Interviewer: How does a small helical binder hold a site where exposed hydrophobic side chains lie beside charges of both signs? The target is a HEAT repeat protein from Zetaproteobacteria, possibly just one domain of it.

Target: MVEEFANDEERTLFLLETLLNKNESLQLRDSAATYLGHHDSDKALKSLIECACNDHEDARLLTACGDAIAEIWDRNKNFDIDVVLAQVAIPAQLEIRGWINSK

Starting minibinder, 92 residues: MSEELEENRRLRKFFKMFEEDLKKDFSEEEIEEYFSELSEITERFVKFAEDIRDELSPEDYAEALIRYLIRNSKDEDLLYYLRRAYDRLLRR

The two are predicted to dock like this:
């Protein structure tokens, strides 16, 4: 059960720590990526991209990061998605391409 | 192109489970219409993924296509059966 947080910043920091903790279960890291995609935080976006650029991460986590990045981009359109596509690992890249080719 | 999709073991398992579930509730004609819609969506995926296809394992490629089908299918019944088959595929 996830504890109640005092504010969005505190919840975001918890999710960031979870996402970047390689000792955490894949299920929890995947969930963290998904929830971070619901936030318009610069820290959330940077952490998602950092994780998505790591080719050694599990393809499921990379896909979740790609999905979250695309979701943030779709809401805000305030960064260059082509720059992101050029640097992320292939599973994340393909997921983002799917978003772009859905709309 | 089509040959590569037909040789993909994970996609074959997915579509077999999907078709078996559909046969319980729909006529052959309705099933053909669903597969026609999926074929159109698949063609879009294959086209935009062409340049990175060989950089993915067959399993990762199959799962990406299945997720794309789920995202891009508008029919409520089709979505239900796609998700059901995908959930079963992940458990197996």
């Amino acid at each position: 059960m996830v504890e109640e947080f005092a504010n969005d910043e505190e919840r975001t920091l918890f999710l960031l720590e979870t996402l970047l903790n390689k000792n955490e279960s894949l299920q929890l890291r995947d969930s963290a990526a998904t929830y971070l995609g619901h936030h318009d935080s610069d820290k959330a976006l940077k952490s998602l991209i950092e994780c998505a650029c790591n080719d050694h991460e599990d393809a499921r986590l990379l896909t979740a990061c790609g999905d979250a990045i695309a979701e943030i981009w779709d809401r805000n359109k305030n960064f260059d998605i082509d720059v992101v596509l050029a640097q992320v690992a292939i599973p994340a890249q393909l997921e983002i391409r799917g978003w772009i080719n859905s709309k | 192109m089509s040959e590569e999709l037909e040789e993909n073991r994970r996609l074959r398992k997915f579509f077999k489970m999907f078709e078996e579930d559909l046969k319980k509730d729909f006529s052959e004609e309705e099933i053909e219409e669903y597969f026609s819609e999926l074929s159109e969506i698949t063609e879009r995926f294959v086209k935009f993924a062409e340049d990175i296809r060989d950089e993915l394992s067959p399993e990762d490629y199959a799962e990406a296509l299945i997720r794309y089908l789920i995202r891009n299918s508008k029919d409520e019944d089709l979505l239900y059966y796609l998700r059901r088959a995908y959930d079963r595929l992940l458990r197996r």

Designer: The binder lays helices 3 and 4 across a mostly helical surface. The target offers hydrophobic I90 and L94, acidic D67 and E95, and basic R97. All structures and effects here are computed, so a prediction, not an assay, decides each outcome. Each step makes swaps in the best design so far, the reference, and is compared with it.

Interviewer: Is the predicted effect of L56N with Y68N on affinity positive, negative or null?

Designer: Strongly negative. The binder's loop residue L56 rests on target I90, while Y68 in helix 4 covers target G98 and hydrogen-bonds to the N101 backbone. The variant has no reliable placement. Small, polar asparagines probably replace that packing poorly, though neither swap is isolated.

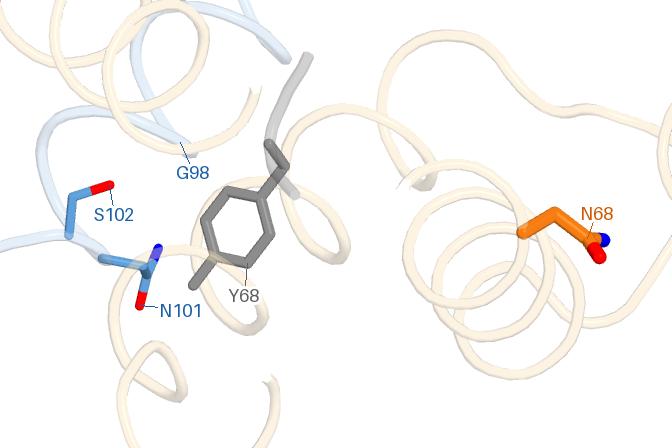
Y68N overlaid on the reference pose near target G98, N101 and S102, with the old side chain gray, the new one orange and target residues blue. Here and below, any dashes link polar atoms that lie close in one sampled model; the text follows the consensus of the predictions, so the two can differ.

Interviewer: Is modelled binding worse or better with F48I and Y68F?

Designer: Much worse. F48 in binder helix 3 lies against target R97, G98 and N101, with a backbone hydrogen bond to R97. One swap removes that ring and the other removes the binder's Y68 hydroxyl. Either could explain why no convincing complex emerges.

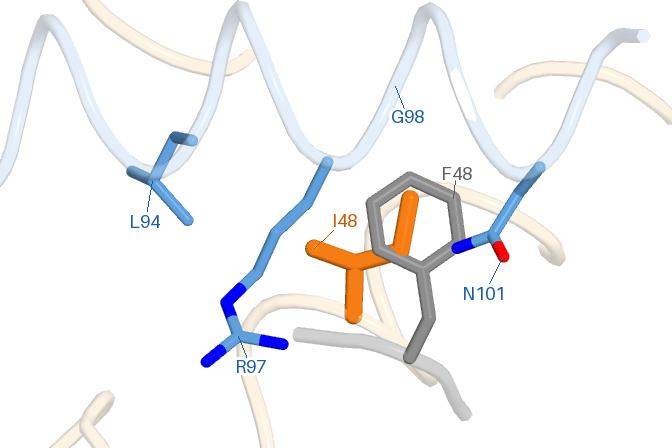
F48I beside target L94, R97, G98 and N101.

Interviewer: Does the R71N variant lose or gain predicted affinity?

Designer: It loses a great deal. From binder helix 4, R71 forms salt bridges with target D67 and E95 and touches W99 and S102. Asparagine is neutral and presumably too short to span those acids, and the binder's position becomes uncertain.

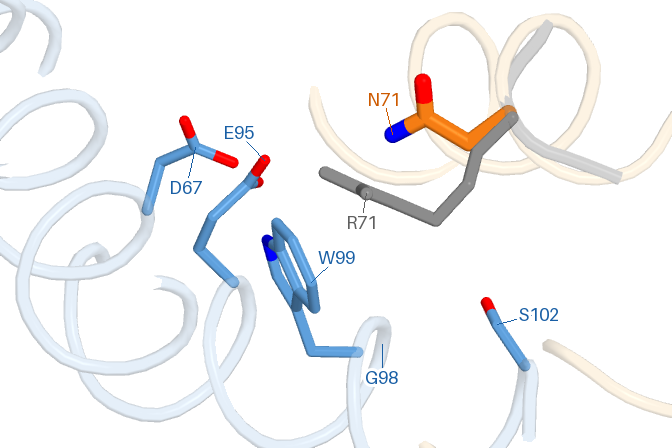
R71N overlaid on the reference pose near target D67, E95, W99 and S102.

Interviewer: Does I41L improve computed binding?

Designer: No, it is predicted to bind worse. I41 in binder helix 3 has no consistent target contact, so contacts don't explain the decline or the variant's uncertain placement.

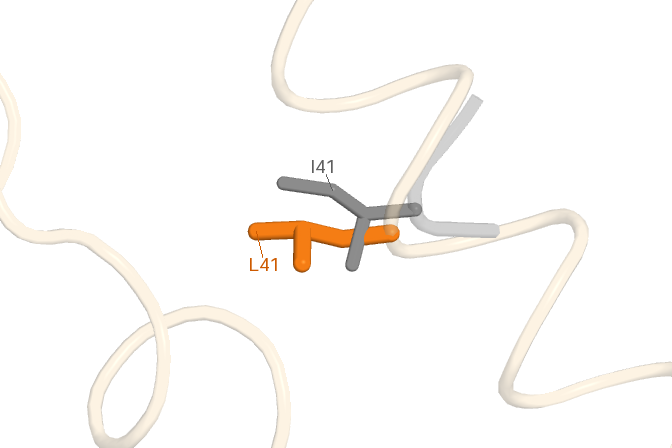
I41L, with no target residue close enough to draw.

Interviewer: What is the predicted effect of I41H, I52L and Y68F together?

Designer: Strongly negative, with no dependable bound arrangement. Binder position 41 lacks steady contact, but I52 in helix 3 meets target I90, L94 and R97. Leucine reshapes that contact, while phenylalanine at 68 cannot offer a side-chain hydrogen bond to target N101. This step alone cannot separate them.

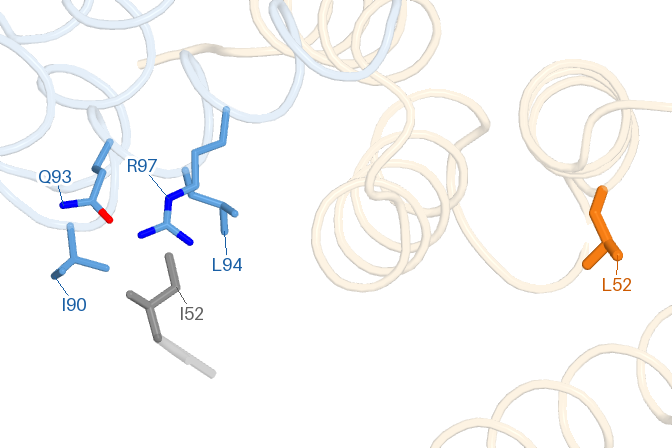
I52L overlaid on the reference pose near target I90, Q93, L94 and R97.

Interviewer: Is binding expected to be worse or better with F45R, E55Y and R71F?

Designer: Far worse. In binder helix 3, F45 touches target L94 and E55 touches target I90. The swaps put charge beside a hydrophobic patch, add bulk at 55 and remove the arginine that pairs with target D67 and E95. Any of these might contribute, and the new contacts are unresolved.

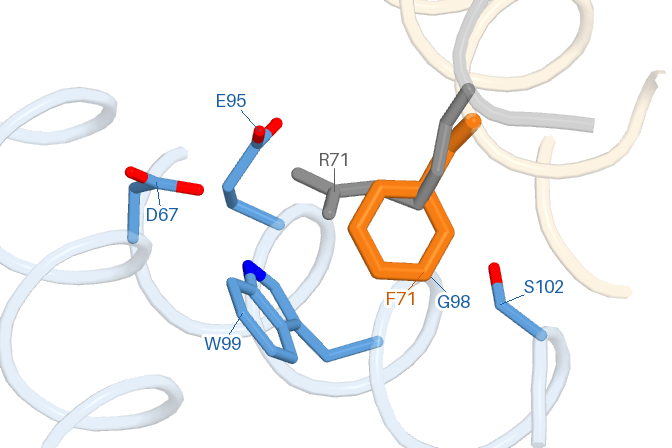
R71F overlaid on the reference pose near target D67, E95, W99 and S102.

Interviewer: Does E55R alone lose or gain modelled affinity?

Designer: It loses heavily, and the binder finds no clear position. Its E55 leans on target I90 without a salt bridge to the target, so the contacts don't readily explain the cost of this charge reversal.

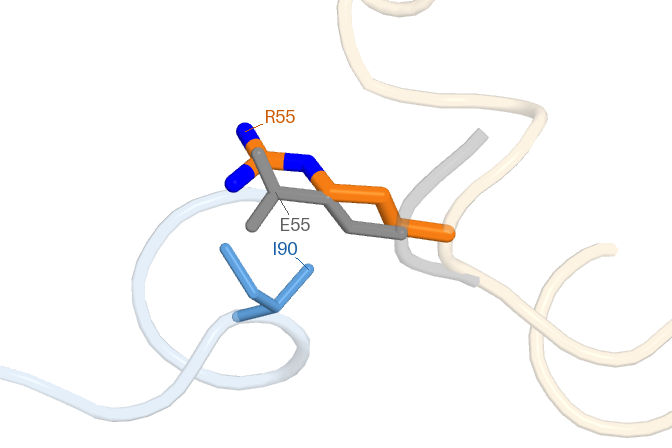
E55R beside target I90.

Interviewer: Do A49V, I52V and R67K strengthen predicted binding?

Designer: No, it drops sharply, leaving the complex ill-defined. In binder helix 3, A49 grazes target L94 and I52 sits against I90, L94 and R97. In helix 4, R67 touches target T63 and forms a salt bridge with E95. Added bulk at 49, a lost carbon at 52 or lysine's shorter reach could each disturb the fit.

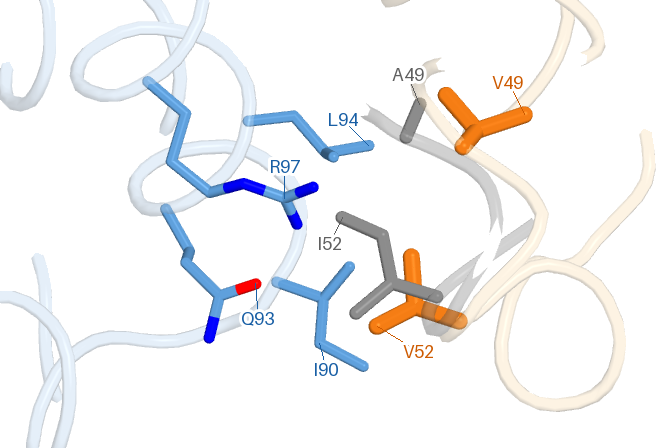
I52V and A49V beside target I90, Q93, L94 and R97.

Interviewer: Is the computed effect of I41H with I52L positive, negative or null?

Designer: Positive, and this becomes the reference. The binder's L52 keeps target I90, L94 and R97 and adds Q93, while H41 still makes no steady contact. Leucine branches farther from the backbone and may fit better, but the swaps share the credit. Adding Y68F to this same pair gives the much poorer earlier variant, which suggests the binder's Y68 hydroxyl matters.

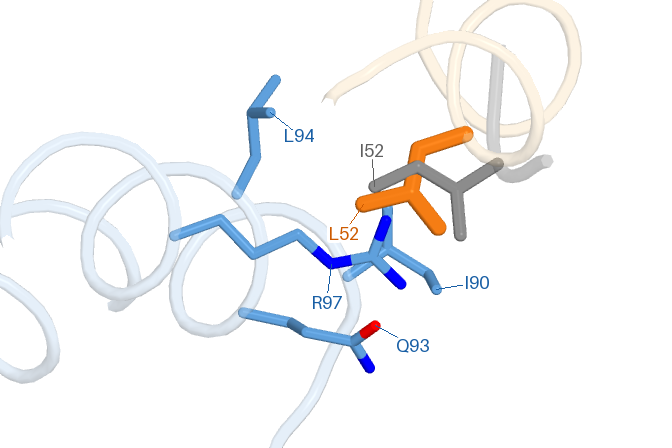
I52L beside target I90, Q93, L94 and R97.

Interviewer: Is predicted binding worse or better with F48L?

Designer: Much worse. The reference's F48 spreads over target L94, R97, G98 and N101, whereas leucine yields no trustworthy placement. Glycine has no side chain, so target G98 probably leaves a shallow surface that suits a flat ring.

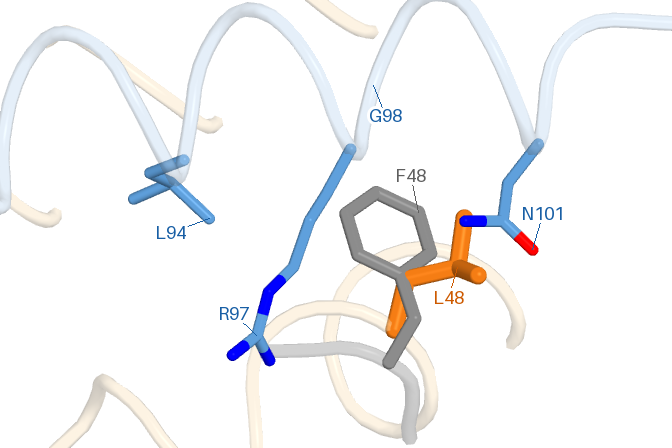
F48L overlaid on the reference pose near target L94, R97, G98 and N101.

Interviewer: Does A64V lose or gain expected affinity?

Designer: It loses a lot. A64 in binder helix 4 sets its methyl against target L94. With valine the docking is uncertain, perhaps because a branched side chain crowds that close approach.

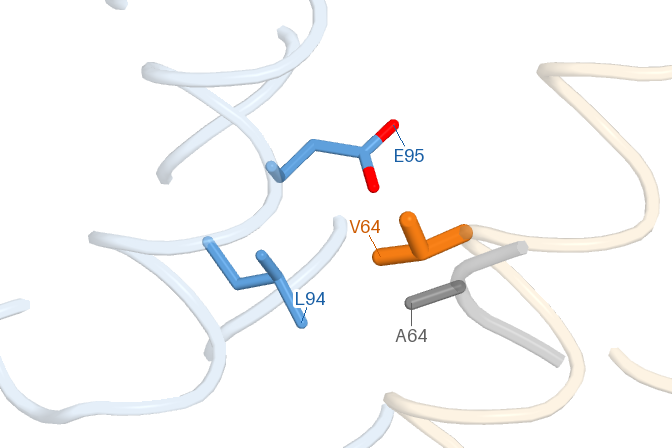
A64V overlaid on the reference pose near target L94 and E95.

Interviewer: Does E63I improve modelled binding?

Designer: No, it falls steeply, and no clear complex forms. E63 in binder helix 4 has no persistent target partner, so contacts don't account for the cost of trading its charge for a hydrophobic group.

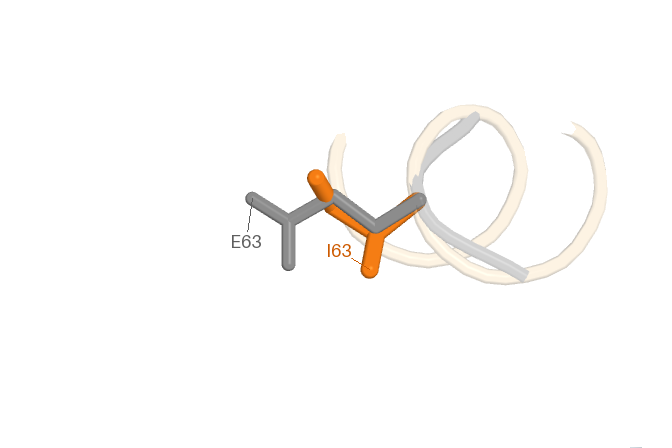
E63I overlaid on the reference pose, with no target residue close enough to draw.

Interviewer: What is the predicted effect of F48W on affinity?

Designer: Strongly negative. Tryptophan keeps binder position 48 aromatic, yet gives no reliable counterpart to phenylalanine's contacts with target L94, R97, G98 and N101. Since leucine also loses, size and shape probably both matter.

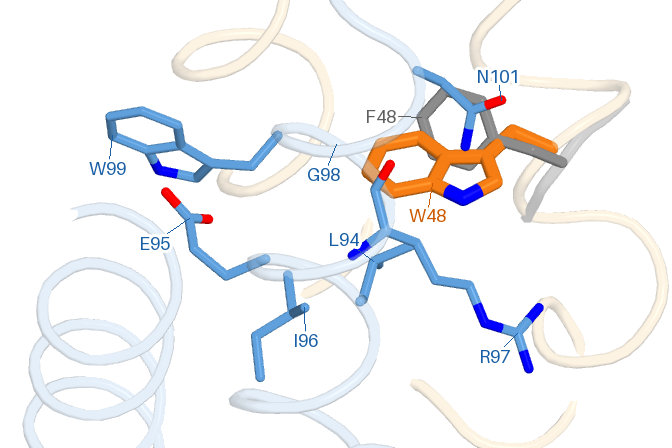
F48W overlaid on the reference pose near target L94, R97, G98 and N101.

Interviewer: Is computed binding worse or better with E55K, L56A and A64V?

Designer: Far worse, with the placement unresolved. The reference's E55 touches target I90, its L56 touches I90 and P91, and its A64 meets L94. A64V is very costly alone and may suffice here, so this says little about the other swaps.

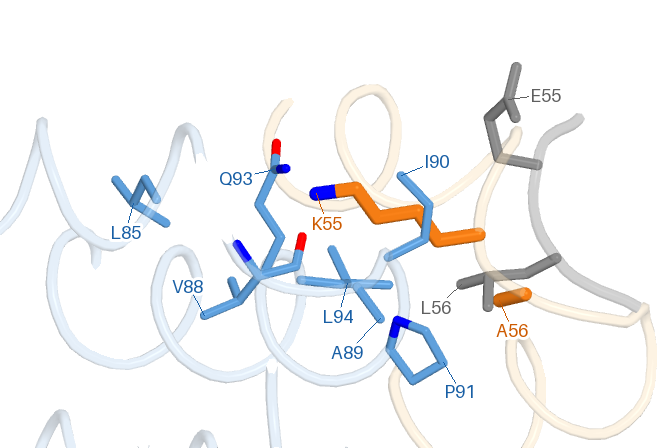
L56A and E55K overlaid on the reference pose near target I90, P91, Q93 and L94.

Interviewer: Does F48I with R91G lose or gain predicted affinity?

Designer: It loses heavily, and the new contacts cannot be assigned. R91 in binder helix 5 has no regular target contact, though glycine can loosen a helix. Losing the ring over target R97, G98 and N101 seems the likelier cause, given F48L, but it isn't isolated.

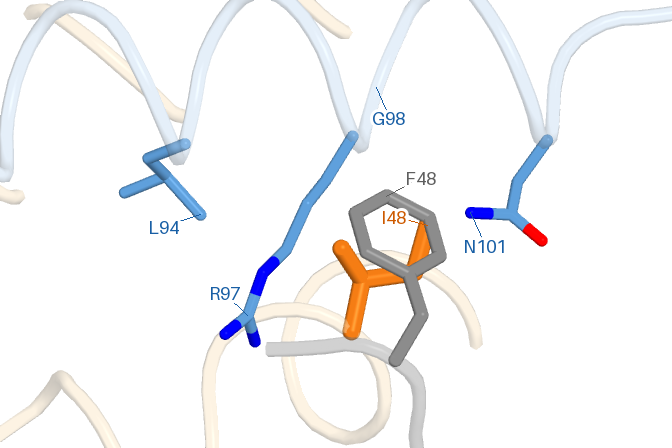
F48I beside target L94, R97, G98 and N101.

Interviewer: Do F45L and D60A raise expected affinity?

Designer: No, it is far lower. F45 in binder helix 3 rests on target L94, and D60 in helix 4 only brushes target A59. One swap removes a ring and the other a charge. Without a credible bound structure, their shares remain unclear.

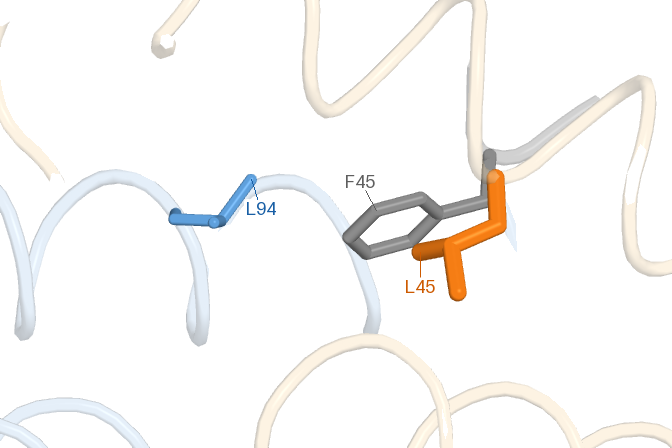
F45L overlaid on the reference pose near target L94.

Interviewer: Is the modelled effect of L56V positive, negative or null?

Designer: Positive, so V56 joins the reference. This binder loop residue goes from touching target I90 and P91 to touching I90 and L94, while the binder's F45 and F48 lose their contacts with L94. A shorter hydrophobic side chain may let the loop settle more comfortably on the patch.

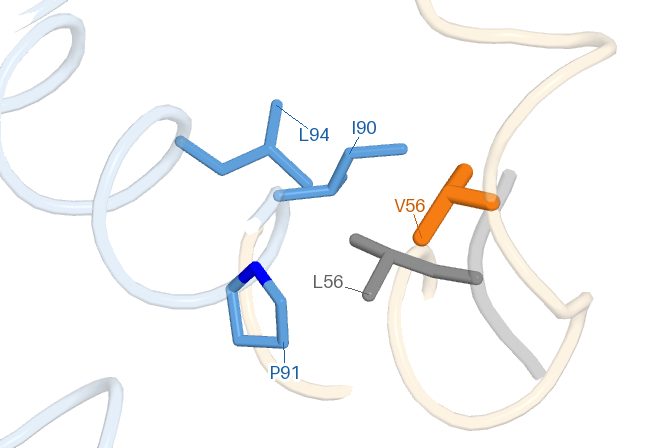
L56V beside target I90, P91 and L94.

Interviewer: Is predicted binding worse or better with R71I and K74Q?

Designer: Much worse, with no settled docking. The binder's R71 bridges target D67 and E95 and lies against W99, while its loop residue K74 just skims target K103. Isoleucine cannot make those salt bridges, a likely cause that agrees with R71N, although K74Q may contribute.

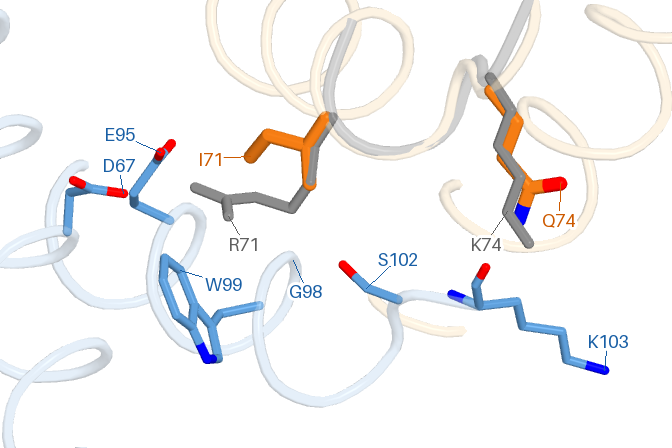
R71I and K74Q overlaid on the reference pose near target D67, E95, W99 and K103.

Interviewer: Does the variant with E55K, V56A and E63I lose or gain computed affinity?

Designer: It gains, and becomes the reference. Binder position 55 grazes target I90 both before and after. A56 only brushes target I90 and L94, where valine packs against them, and binder position 63 still has no steady partner. These contacts don't explain the gain, and no single swap can claim it. E63I alone is very costly in an earlier reference, so its effect appears to depend on the surrounding sequence.

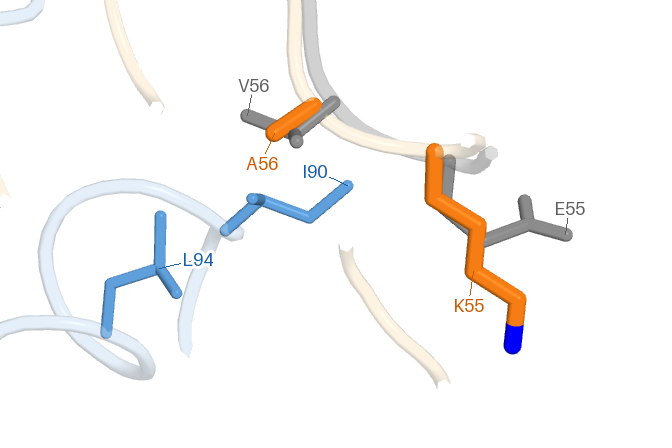
V56A and E55K beside target I90 and L94.

Interviewer: Which design is best overall?

Designer: That one, carrying I41H, I52L, E55K, L56A and E63I relative to the start. It is predicted to bind far better than the starting design, with a confidently modelled interface.

Final design: MSEELEENRRLRKFFKMFEEDLKKDFSEEEIEEYFSELSEHTERFVKFAEDLRDKASPEDYAIALIRYLIRNSKDEDLLYYLRRAYDRLLRR

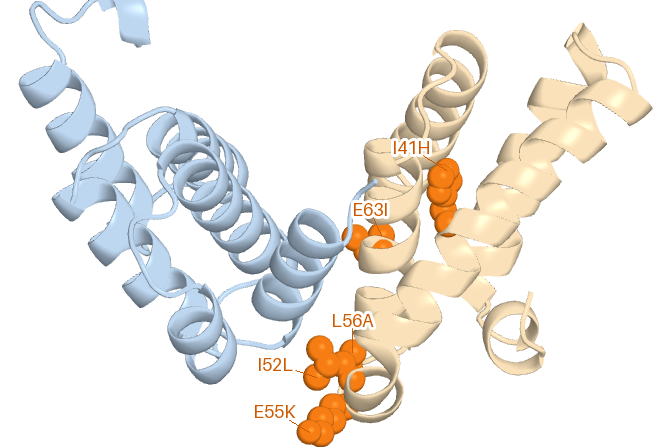
The whole final complex, with the target pale blue, the binder pale orange and side chains that differ from the start as orange spheres.

Interviewer: What does this target want from a binder?

Designer: On binder helix 3, the predictions favor phenylalanine at 48 over target R97, G98 and N101, and leucine at 52, which arrives together with H41, against target Q93, L94 and R97. On helix 4, they favor a small alanine at 64 beside target L94, tyrosine at 68 to hydrogen-bond with the target's N101 backbone, and arginine at 71 to bridge target D67 and E95.

The binder's R67 also pairs with target E95, though it is never swapped alone. Its D51 forms a salt bridge with target R97, its N72 hydrogen-bonds to target S102 and the K103 backbone, and its R44 rests on K103, but no step tests those three.

Near target I90, the predictions accept a smaller nonpolar residue at binder position 56, while K55 and I63 are supported only in combination with A56. They argue against changing the ring at 48, enlarging 64, dropping the hydroxyl at 68 or removing the long, positive side chain at 71.